Student: A leucine in one of the target's loops lies right against this nanobody. The target is a fluoroacetyl-CoA-specific thioesterase-like domain-containing protein from Thalassolituus, possibly just one domain of it.

Target sequence: MHIGQSYVFNYRVTESDTCALTATDQVKVLSTPQIVALMEHSARELLQPALVDGEALIVQTSILSVISPVSLGAELIIEASFQGVLHGLYETDISISDLAGVVARAQLVLSPGNTKDYYQAALKRQRGISAV

Starting nanobody: QVQLVETGGGSVQAGDSLTLSCAASERVFSRSLTGWYRQVPGKEREPVAALGASGKAKNYADSVEGRFTISRDNAKNTMYLRMSSLKPEDTAVYYCAADGARHYSGYYDYWGQGTQVTVSS

In silico complex, binder last:
């Protein structure tokens, strides 16, 4: 992979992507959880060619800025860009924009890891907690 | 500081084509979301087209989709708006815009001075 390599796609905001800001509001905007999901998807797709069999990418650091609200039906550009490898970690910059400008940005730092080992680590941690 | 300069505006007849150019003083179009806006006197600026930093993704306003094409030439550091099948309602001042690297506003940071497009029936 080379610095500046990108994965890009268009996405139309659907009702299931939105949330109300309060329990009584009927006005819905693109939810922060869905923004994160779109960004992680773009980073995983970008980095997939760099993985070997049995590897997955674990998000280690996420620095997110939600800049503007986004309405139902908005047409988005999601673009992830590879920024290099530092200490074995994949660095990516991701932007989401609509016709009027950038609505969200993030830096995601992802660790490649063996999926079986990652699952076993979770089970081992849970067993340790249950024994206390 | 990035400076943007639009050229290629002018007066044309309905149905004609026209291509606008936006030259940048620094390398910006390959690093940033960029786009075109237009303003009819007495109205607010409205977005017309957007181009992602990779050049792979484009968005258009519904009123121009299928007629306008945004593009760029990175070697010339220039962005374009090709306008075909022009209508009198396309008459406006057209502005190019670019997002600044590492800015956190939802608005474009850099703007051109604008170029007039007039479409006569």
């Amino acid at each position: 992979m080379h610095i500046g390599q990108s994965y890009v796609f268009n996405y139309r905001v659907t009702e299931s992507d939105t949330c109300a800001l309060t329990a009584t509001d009927q006005v819905k905007v693109l939810s922060t959880p869905q923004i994160v999901a779109l960004m992680e998807h773009s980073a995983r797709e970008l980095l997939q060619p760099a993985l070997v069999d049995g590897e997955a990418l674990i998000v280690q650091t996420s620095i997110l800025s939600v800049i503007s609200p986004v309405s139902l039906g908005a047409e988005l550009i999601i673009e992830a860009s590879f920024q290099g490898v530092l200490h074995g970690l994949y660095e990516t910059d991701i932007s989401i924009s609509d016709l009027a400008g950038v609505v969200a940005r993030a830096q995601l730092v992802l660790s490649p890891g063996n999926t079986k080992d990652y699952y076993q680590a979770a089970l081992k941690r849970q067993r340790g907690i249950s024994a206390v | 500081q990035v400076q943007l300069v639009e050229t290629g505006g002018g007066s044309v007849q309905a149905g004609d084509s026209l291509t606008l150019s936006c030259a940048a003083s620094e390398r910006v179009f390959s690093r940033s979301l960029t786009g075109w806006y237009r303003q009819v006197p007495g109205k607010e600026r409205e977005p017309v087209a957007a181009l992602g930093a990779s050049g792979k993704a484009k968005n258009y306003a519904d009123s121009v989709e299928g007629r306008f094409t945004i593009s760029r030439d990175n070697a010339k550091n220039t962005m374009y708006l090709r306008m075909s099948s022009l209508k009198p309602e396309d008459t406006a001042v057209y502005y190019c815009a670019a997002d600044g690297a590492r800015h956190y506003s939802g608005y474009y940071d850099y703007w051109g001075q604008g170029t007039q497009v007039t479409v006569s029936s």

Tutor: Numbering sequentially along each chain, that is target Leu99, met by binder Pro47 and Ala50. The binder's CDR2 lies along the neighbouring strands, and its CDR3 reaches target Arg105. Every structure and binding effect here comes from computation, not experiment.

Student: Is the A50I mutant, in CDR2, a weaker or stronger partner for the target?

Tutor: Weaker, the prediction says. Alanine's methyl rests against target Leu99, and with isoleucine no reliable binding arrangement emerges. There may be no room for a branched side chain.

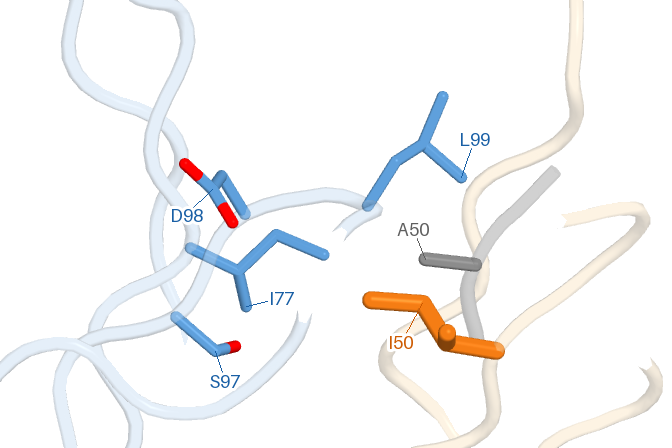
A50I near target Ile77, Ser97, Asp98 and Leu99, with the old side chain gray, the new one orange and target residues blue. The close-ups each come from a single predicted structure, whose polar contacts are dashed; a bond that most other predictions lack is treated as absent in the text.

Student: Is the binder worse after K58I, also in CDR2, than the working design?

Tutor: Yes, it is predicted to bind worse. Lysine only grazes target Asn10 and Ile77, yet the isoleucine mutant's placement becomes uncertain. Such light contacts don't explain the loss.

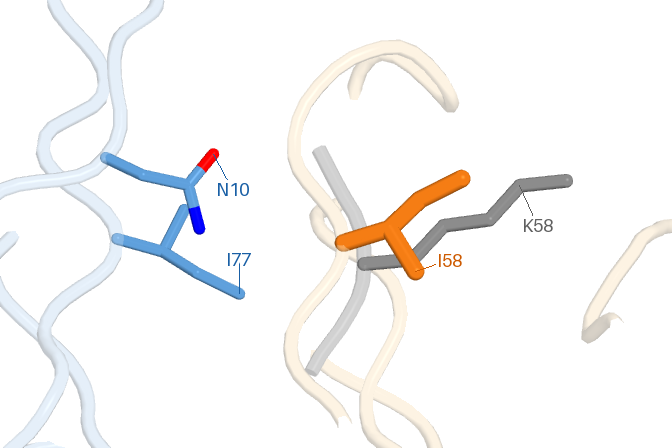
K58I beside target Asn10 and Ile77.

Student: Tell me if H103S, in CDR3, compromises binding.

Tutor: It doesn't; it strengthens predicted binding. Histidine merely brushes target Arg105, whereas serine hydrogen-bonds to it through the binder's backbone. The smaller residue may let the loop settle closer, though binder Tyr108 loses contact with target Gly101. This swap joins the working design.

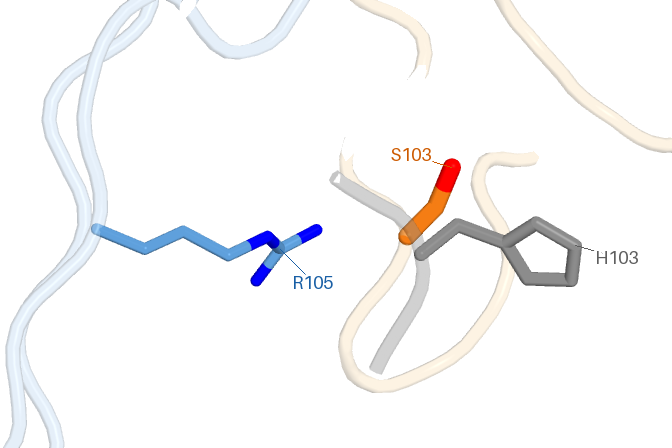
H103S beside target Arg105.

Student: Does S105Y, further along CDR3, make a weaker or stronger partner?

Tutor: Weaker, by the calculation. Both residues just skim target Ile67, but neighbouring binder Tyr104 loses its contacts with target Ser65, Ile67 and Arg105. The added ring perhaps displaces its neighbour while contributing nothing itself.

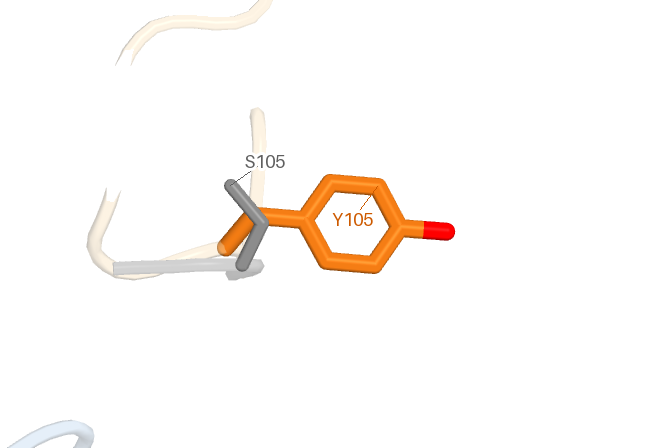
S105Y, with no target residue close enough to draw.

Student: Is binding worse with S105R instead?

Tutor: No, it is expected to be about the same. Arginine skims target Ile67 as serine does, so size alone seems not to be tyrosine's problem. Serine stays.

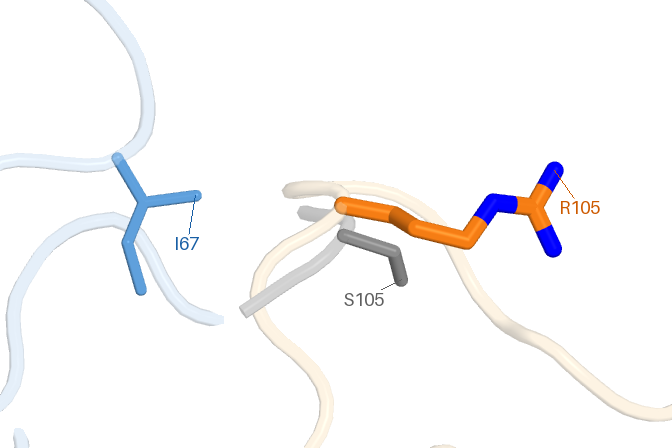
S105R near target Ile67.

Student: Tell me if A57V, in CDR2, compromises binding.

Tutor: No, predicted binding is intact. Valine keeps alanine's contact with target Ile77 and adds Val8 and Phe9. This greasy patch seems to accept a little more bulk without rewarding it, so alanine remains.

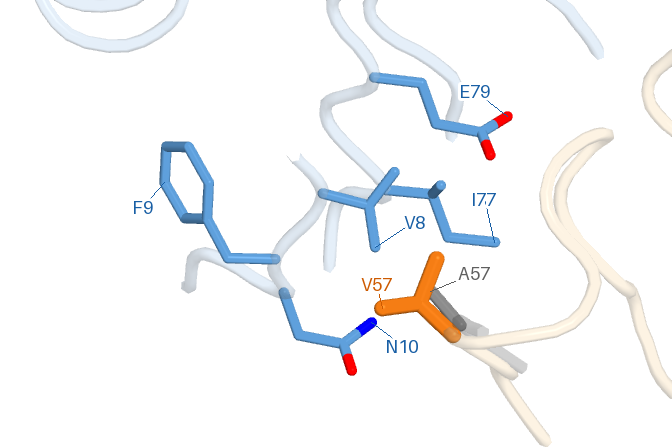
A57V among target Val8, Phe9, Asn10, Ile77 and Glu79.

Student: Is the L33E mutant, in CDR1, a weaker or stronger partner?

Tutor: Far weaker in the prediction. Leucine covers target Ser97, Gly101 and Val102, and with glutamate the complex has no dependable arrangement. The swap probably trades nonpolar contact for a charge shut away from water.

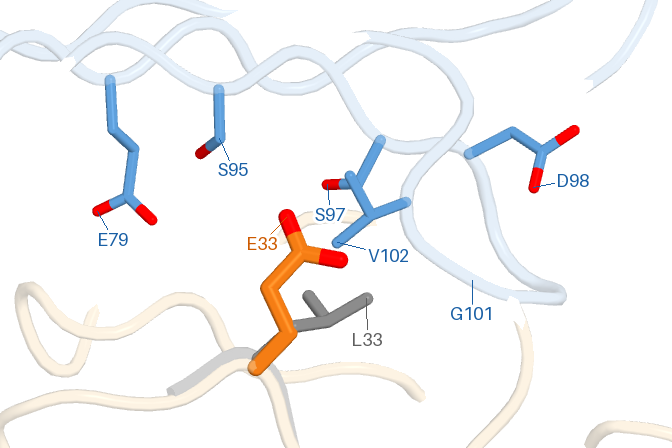
L33E laid onto the earlier design's pose, near target Ser97, Asp98, Gly101 and Val102.

Student: Is the binder worse after S54K, in CDR2?

Tutor: No, it is modelled to bind about the same. Serine hydrogen-bonds to target Glu79 through both side chain and backbone. Lysine keeps the backbone bond, lies against target Ser6, Val8 and Glu79, and bonds to Ser81. Meanwhile binder Ser103 and Tyr104 let go of target Arg105, so gains and losses may cancel. Serine is retained.

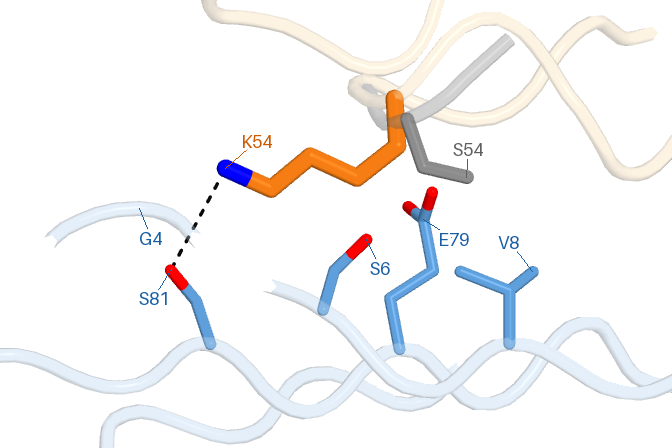
S54K among target Ser6, Val8, Glu79 and Ser81.

Student: Tell me if K58L compromises binding.

Tutor: Yes, predicted binding is severely compromised. Like isoleucine, leucine leaves the binder without a trustworthy placement, although lysine hardly meets target Asn10 and Ile77. Perhaps a large greasy residue here disturbs how CDR2 lies, but the contacts don't settle it.

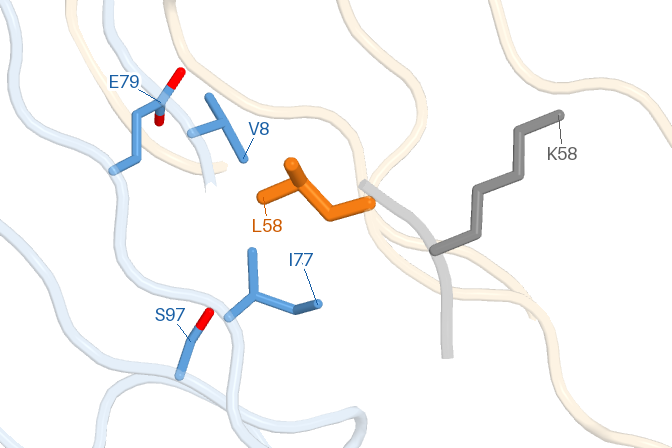
K58L with target Val8, Ile77, Glu79 and Ser97.

Student: Is the CDR2 mutant A53K/K56F/A57D a weaker or stronger partner?

Tutor: Much weaker, as computed, with no convincing complex. In the working design, Ala53's backbone bonds to target Glu79, Lys56 leans on target Val8, and Ala57 on target Ile77. Aspartate against that hydrophobic isoleucine is a plausible culprit, but the swaps can't be separated.

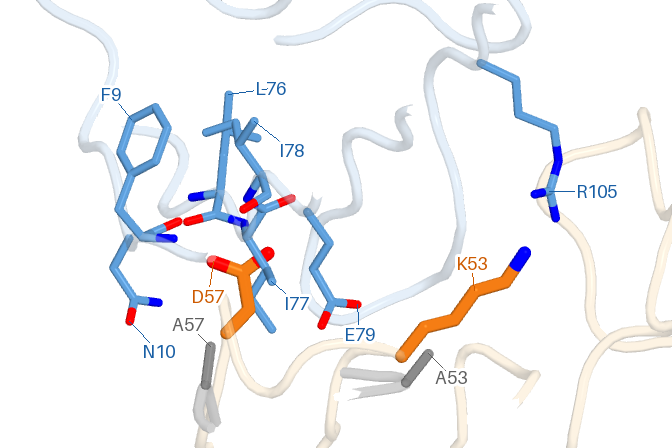
A57D and A53K laid onto the earlier design's pose, near target Asn10, Ile77, Glu79 and Arg105.

Student: Is the binder worse after A53R alone?

Tutor: No, it is predicted to bind better. Arginine keeps the backbone bond to target Glu79 and reaches Ser95 with a hydrogen bond, while binder Ala101 gains a backbone bond to target Arg105. These apparently outweigh the costs: the new positive charge sits near Arg105, binder Asp99 loses its salt bridge to that residue, and binder Leu33 leaves target Val102. The working design takes this swap.

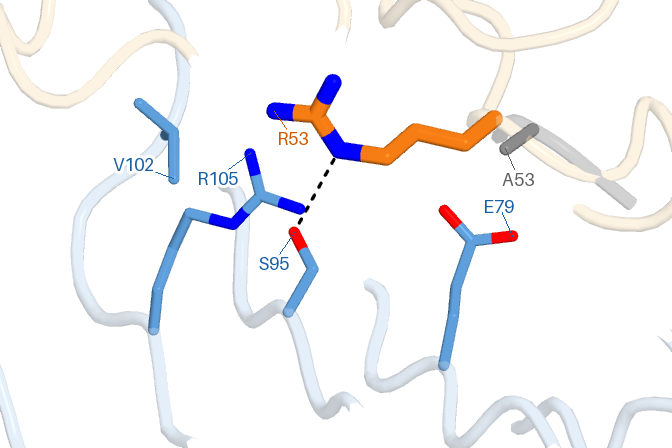
A53R among target Glu79, Ser95, Val102 and Arg105.

Student: Tell me if N59I, in CDR2, compromises binding.

Tutor: It doesn't; modelled binding strengthens. Asparagine hydrogen-bonds to target Asn10 and the backbone of Glu75, and touches Ile77. Isoleucine gives up those bonds but nestles against target Glu75, Leu76, Ile77, Asp98 and Leu99. Covering this partly hydrophobic surface seems worth more than bonds that water could also supply. It is carried forward.

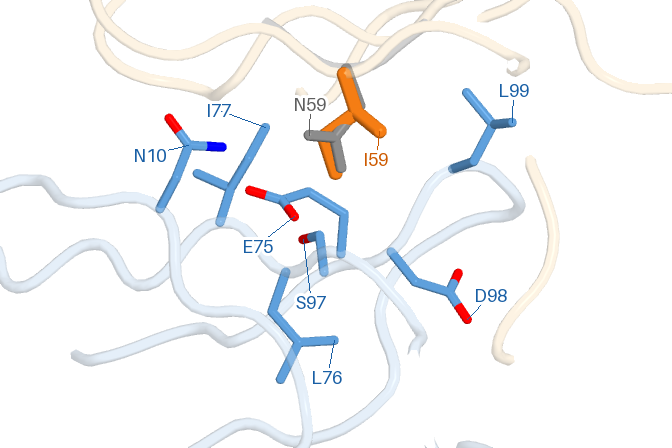
N59I among target Asn10, Glu75, Leu76, Ile77, Asp98 and Leu99.

Student: Is the S103D mutant a weaker or stronger partner?

Tutor: Weaker, according to the model. Serine now only grazes target Val102 and Arg105. Aspartate makes no lasting contact, and binder Tyr104 slips off target Ile67. A nearby arginine doesn't guarantee a salt bridge, and this position may simply suit a small, neutral residue.

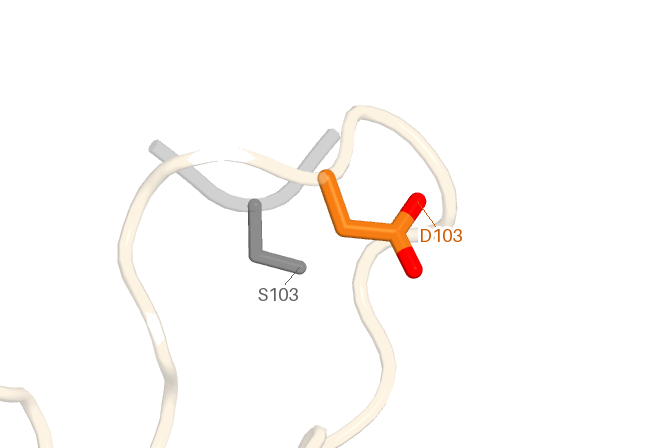
S103D, with no target residue near enough to show.

Student: Is the binder worse after A101D, in CDR3?

Tutor: No, its predicted binding is about the same. Alanine and aspartate both bond to target Arg105 through the binder's backbone, which may be why the side chain matters little. Alanine stays.

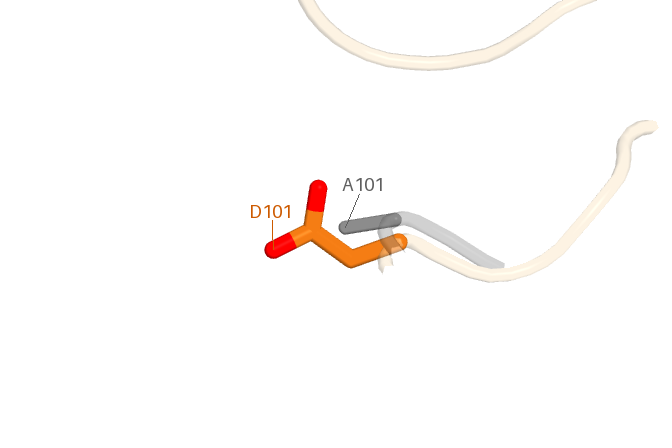
A101D, with no target residue within drawing range.

Student: Tell me if A50N/S54D/Y108L compromises binding.

Tutor: Yes, the computed loss is large, and the binder's placement becomes unclear. The original residues meet target Leu99, Glu79 and Ala100, respectively. Asparagine could crowd the leucine, aspartate could repel the glutamate, and leucine lacks tyrosine's flat ring, but no single swap can be blamed.

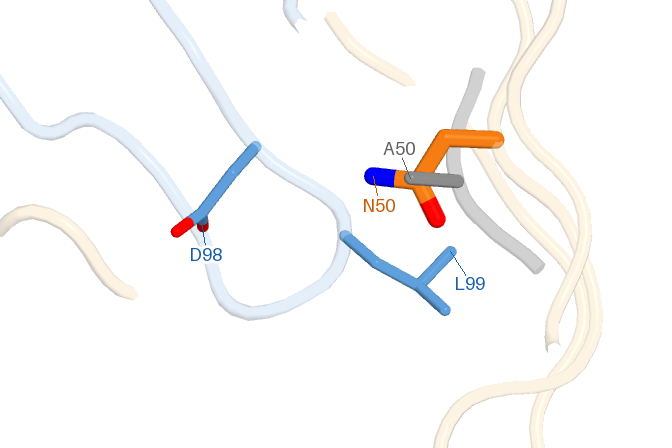
A50N beside target Asp98 and Leu99.

Student: Is the Y108H mutant, in CDR3, a weaker or stronger partner?

Tutor: Weaker, the model suggests. Tyrosine rests on target Ala100, which the smaller, more polar histidine scarcely reaches. Binder Arg53 gains a salt bridge to target Asp93 but loses its Ser95 bond and its packing against Glu79, and binder Ala101 loses its bond to target Arg105. A larger ring may help hold the binder in position.

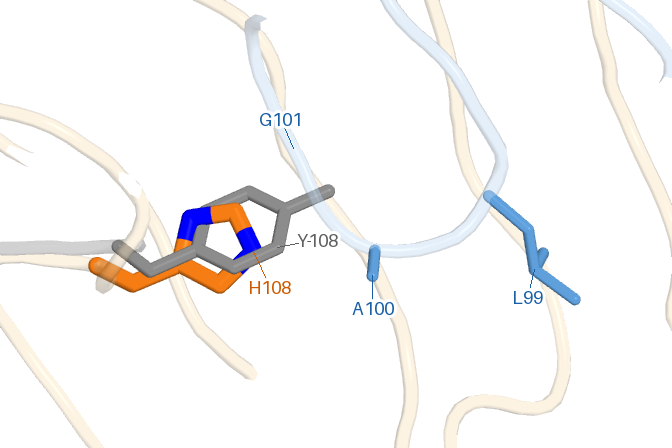
Y108H near target Leu99, Ala100 and Gly101.

Student: Is the binder worse after K58T/D99H/Y104P, spanning CDR2 and CDR3?

Tutor: No, it is expected to bind better. Thr58 keeps a backbone bond to target Asn10 that lysine makes by this stage. His99 presses on target Val102, which aspartate only brushes. Pro104 gives up tyrosine's contacts with target Ser65 and Arg105 and just skims Ile67. Binder Arg53 shifts away from target Ser95's hydrogen bond and Arg105's like charge, forming a salt bridge with Asp93 and bonds to the backbones of Glu79 and Asp93. That may help, though the same bridge appears in the weaker Y108H mutant. All three swaps are kept, with none credited alone.

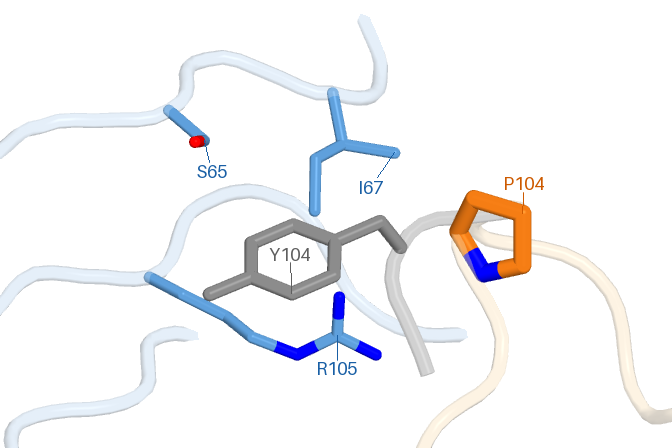
Y104P near target Ser65, Ile67 and Arg105.

Student: Tell me if Y108F compromises binding.

Tutor: No, binding is predicted to be intact. Tyrosine now lightly touches target Leu99, Ala100 and Gly101, while phenylalanine sits more closely on the latter two. The hydroxyl seems dispensable, but removing it brings no clear gain, so tyrosine stays.

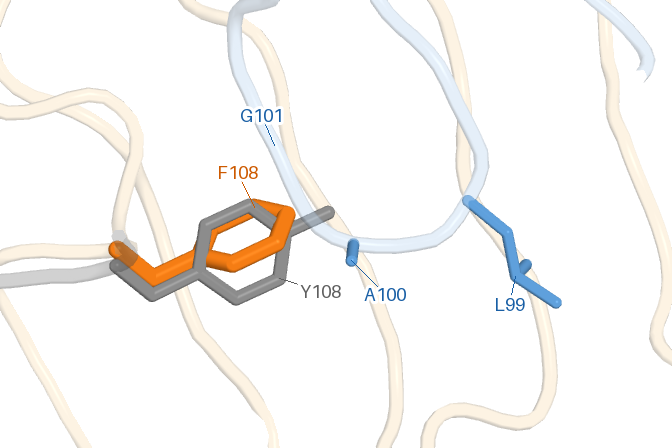
Y108F near target Leu99, Ala100 and Gly101.

Student: Which design is best overall?

Tutor: The one carrying A53R/K58T/N59I/D99H/H103S/Y104P. It is predicted to bind far better than the start, with a confidently modelled interface.

Final nanobody: QVQLVETGGGSVQAGDSLTLSCAASERVFSRSLTGWYRQVPGKEREPVAALGRSGKATIYADSVEGRFTISRDNAKNTMYLRMSSLKPEDTAVYYCAAHGARSPSGYYDYWGQGTQVTVSS

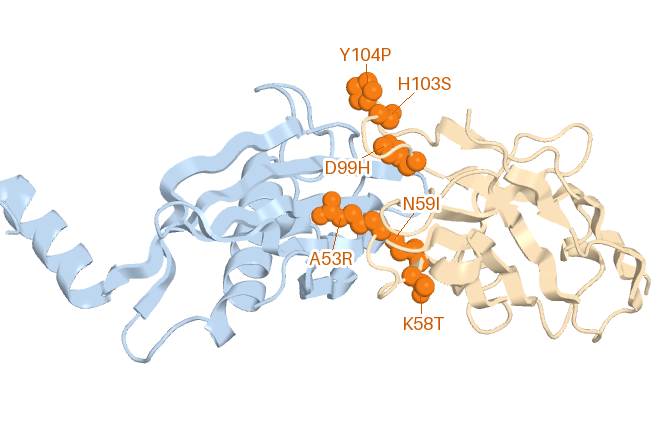
The whole final complex, with the target pale blue, the binder pale orange and side chains that differ from the start as orange spheres.

Student: What does this target want from a binder?

Tutor: The predictions favor nonpolar cover around its Leu99 loop and Ile77: binder Leu33 over target Ser97 and Gly101, Pro47 and a small Ala50 against Leu99, alanine or valine at binder position 57, and Ile59 spanning target Ile77 and Leu99. Binder Tyr37, whose role is untested, bonds to the backbone of target Ala100, and tyrosine or phenylalanine suits binder position 108 nearby.

Along the strands, they favor binder Arg53 reaching target Asp93 and Ser95, with backbone bonds from binder positions 53 and 54 to target Glu79 and from 58 to Asn10. In CDR3, a small, neutral Ser103 lets the backbone meet target Arg105, while binder His99 and Gly106 meet target Val102.

In the binder, they disfavor glutamate at 33, isoleucine at 50, leucine or isoleucine at 58, aspartate at 103, tyrosine at 105 and histidine at 108. Acids facing target Ile77 or Glu79 are also suspect, though that evidence comes only from combined swaps.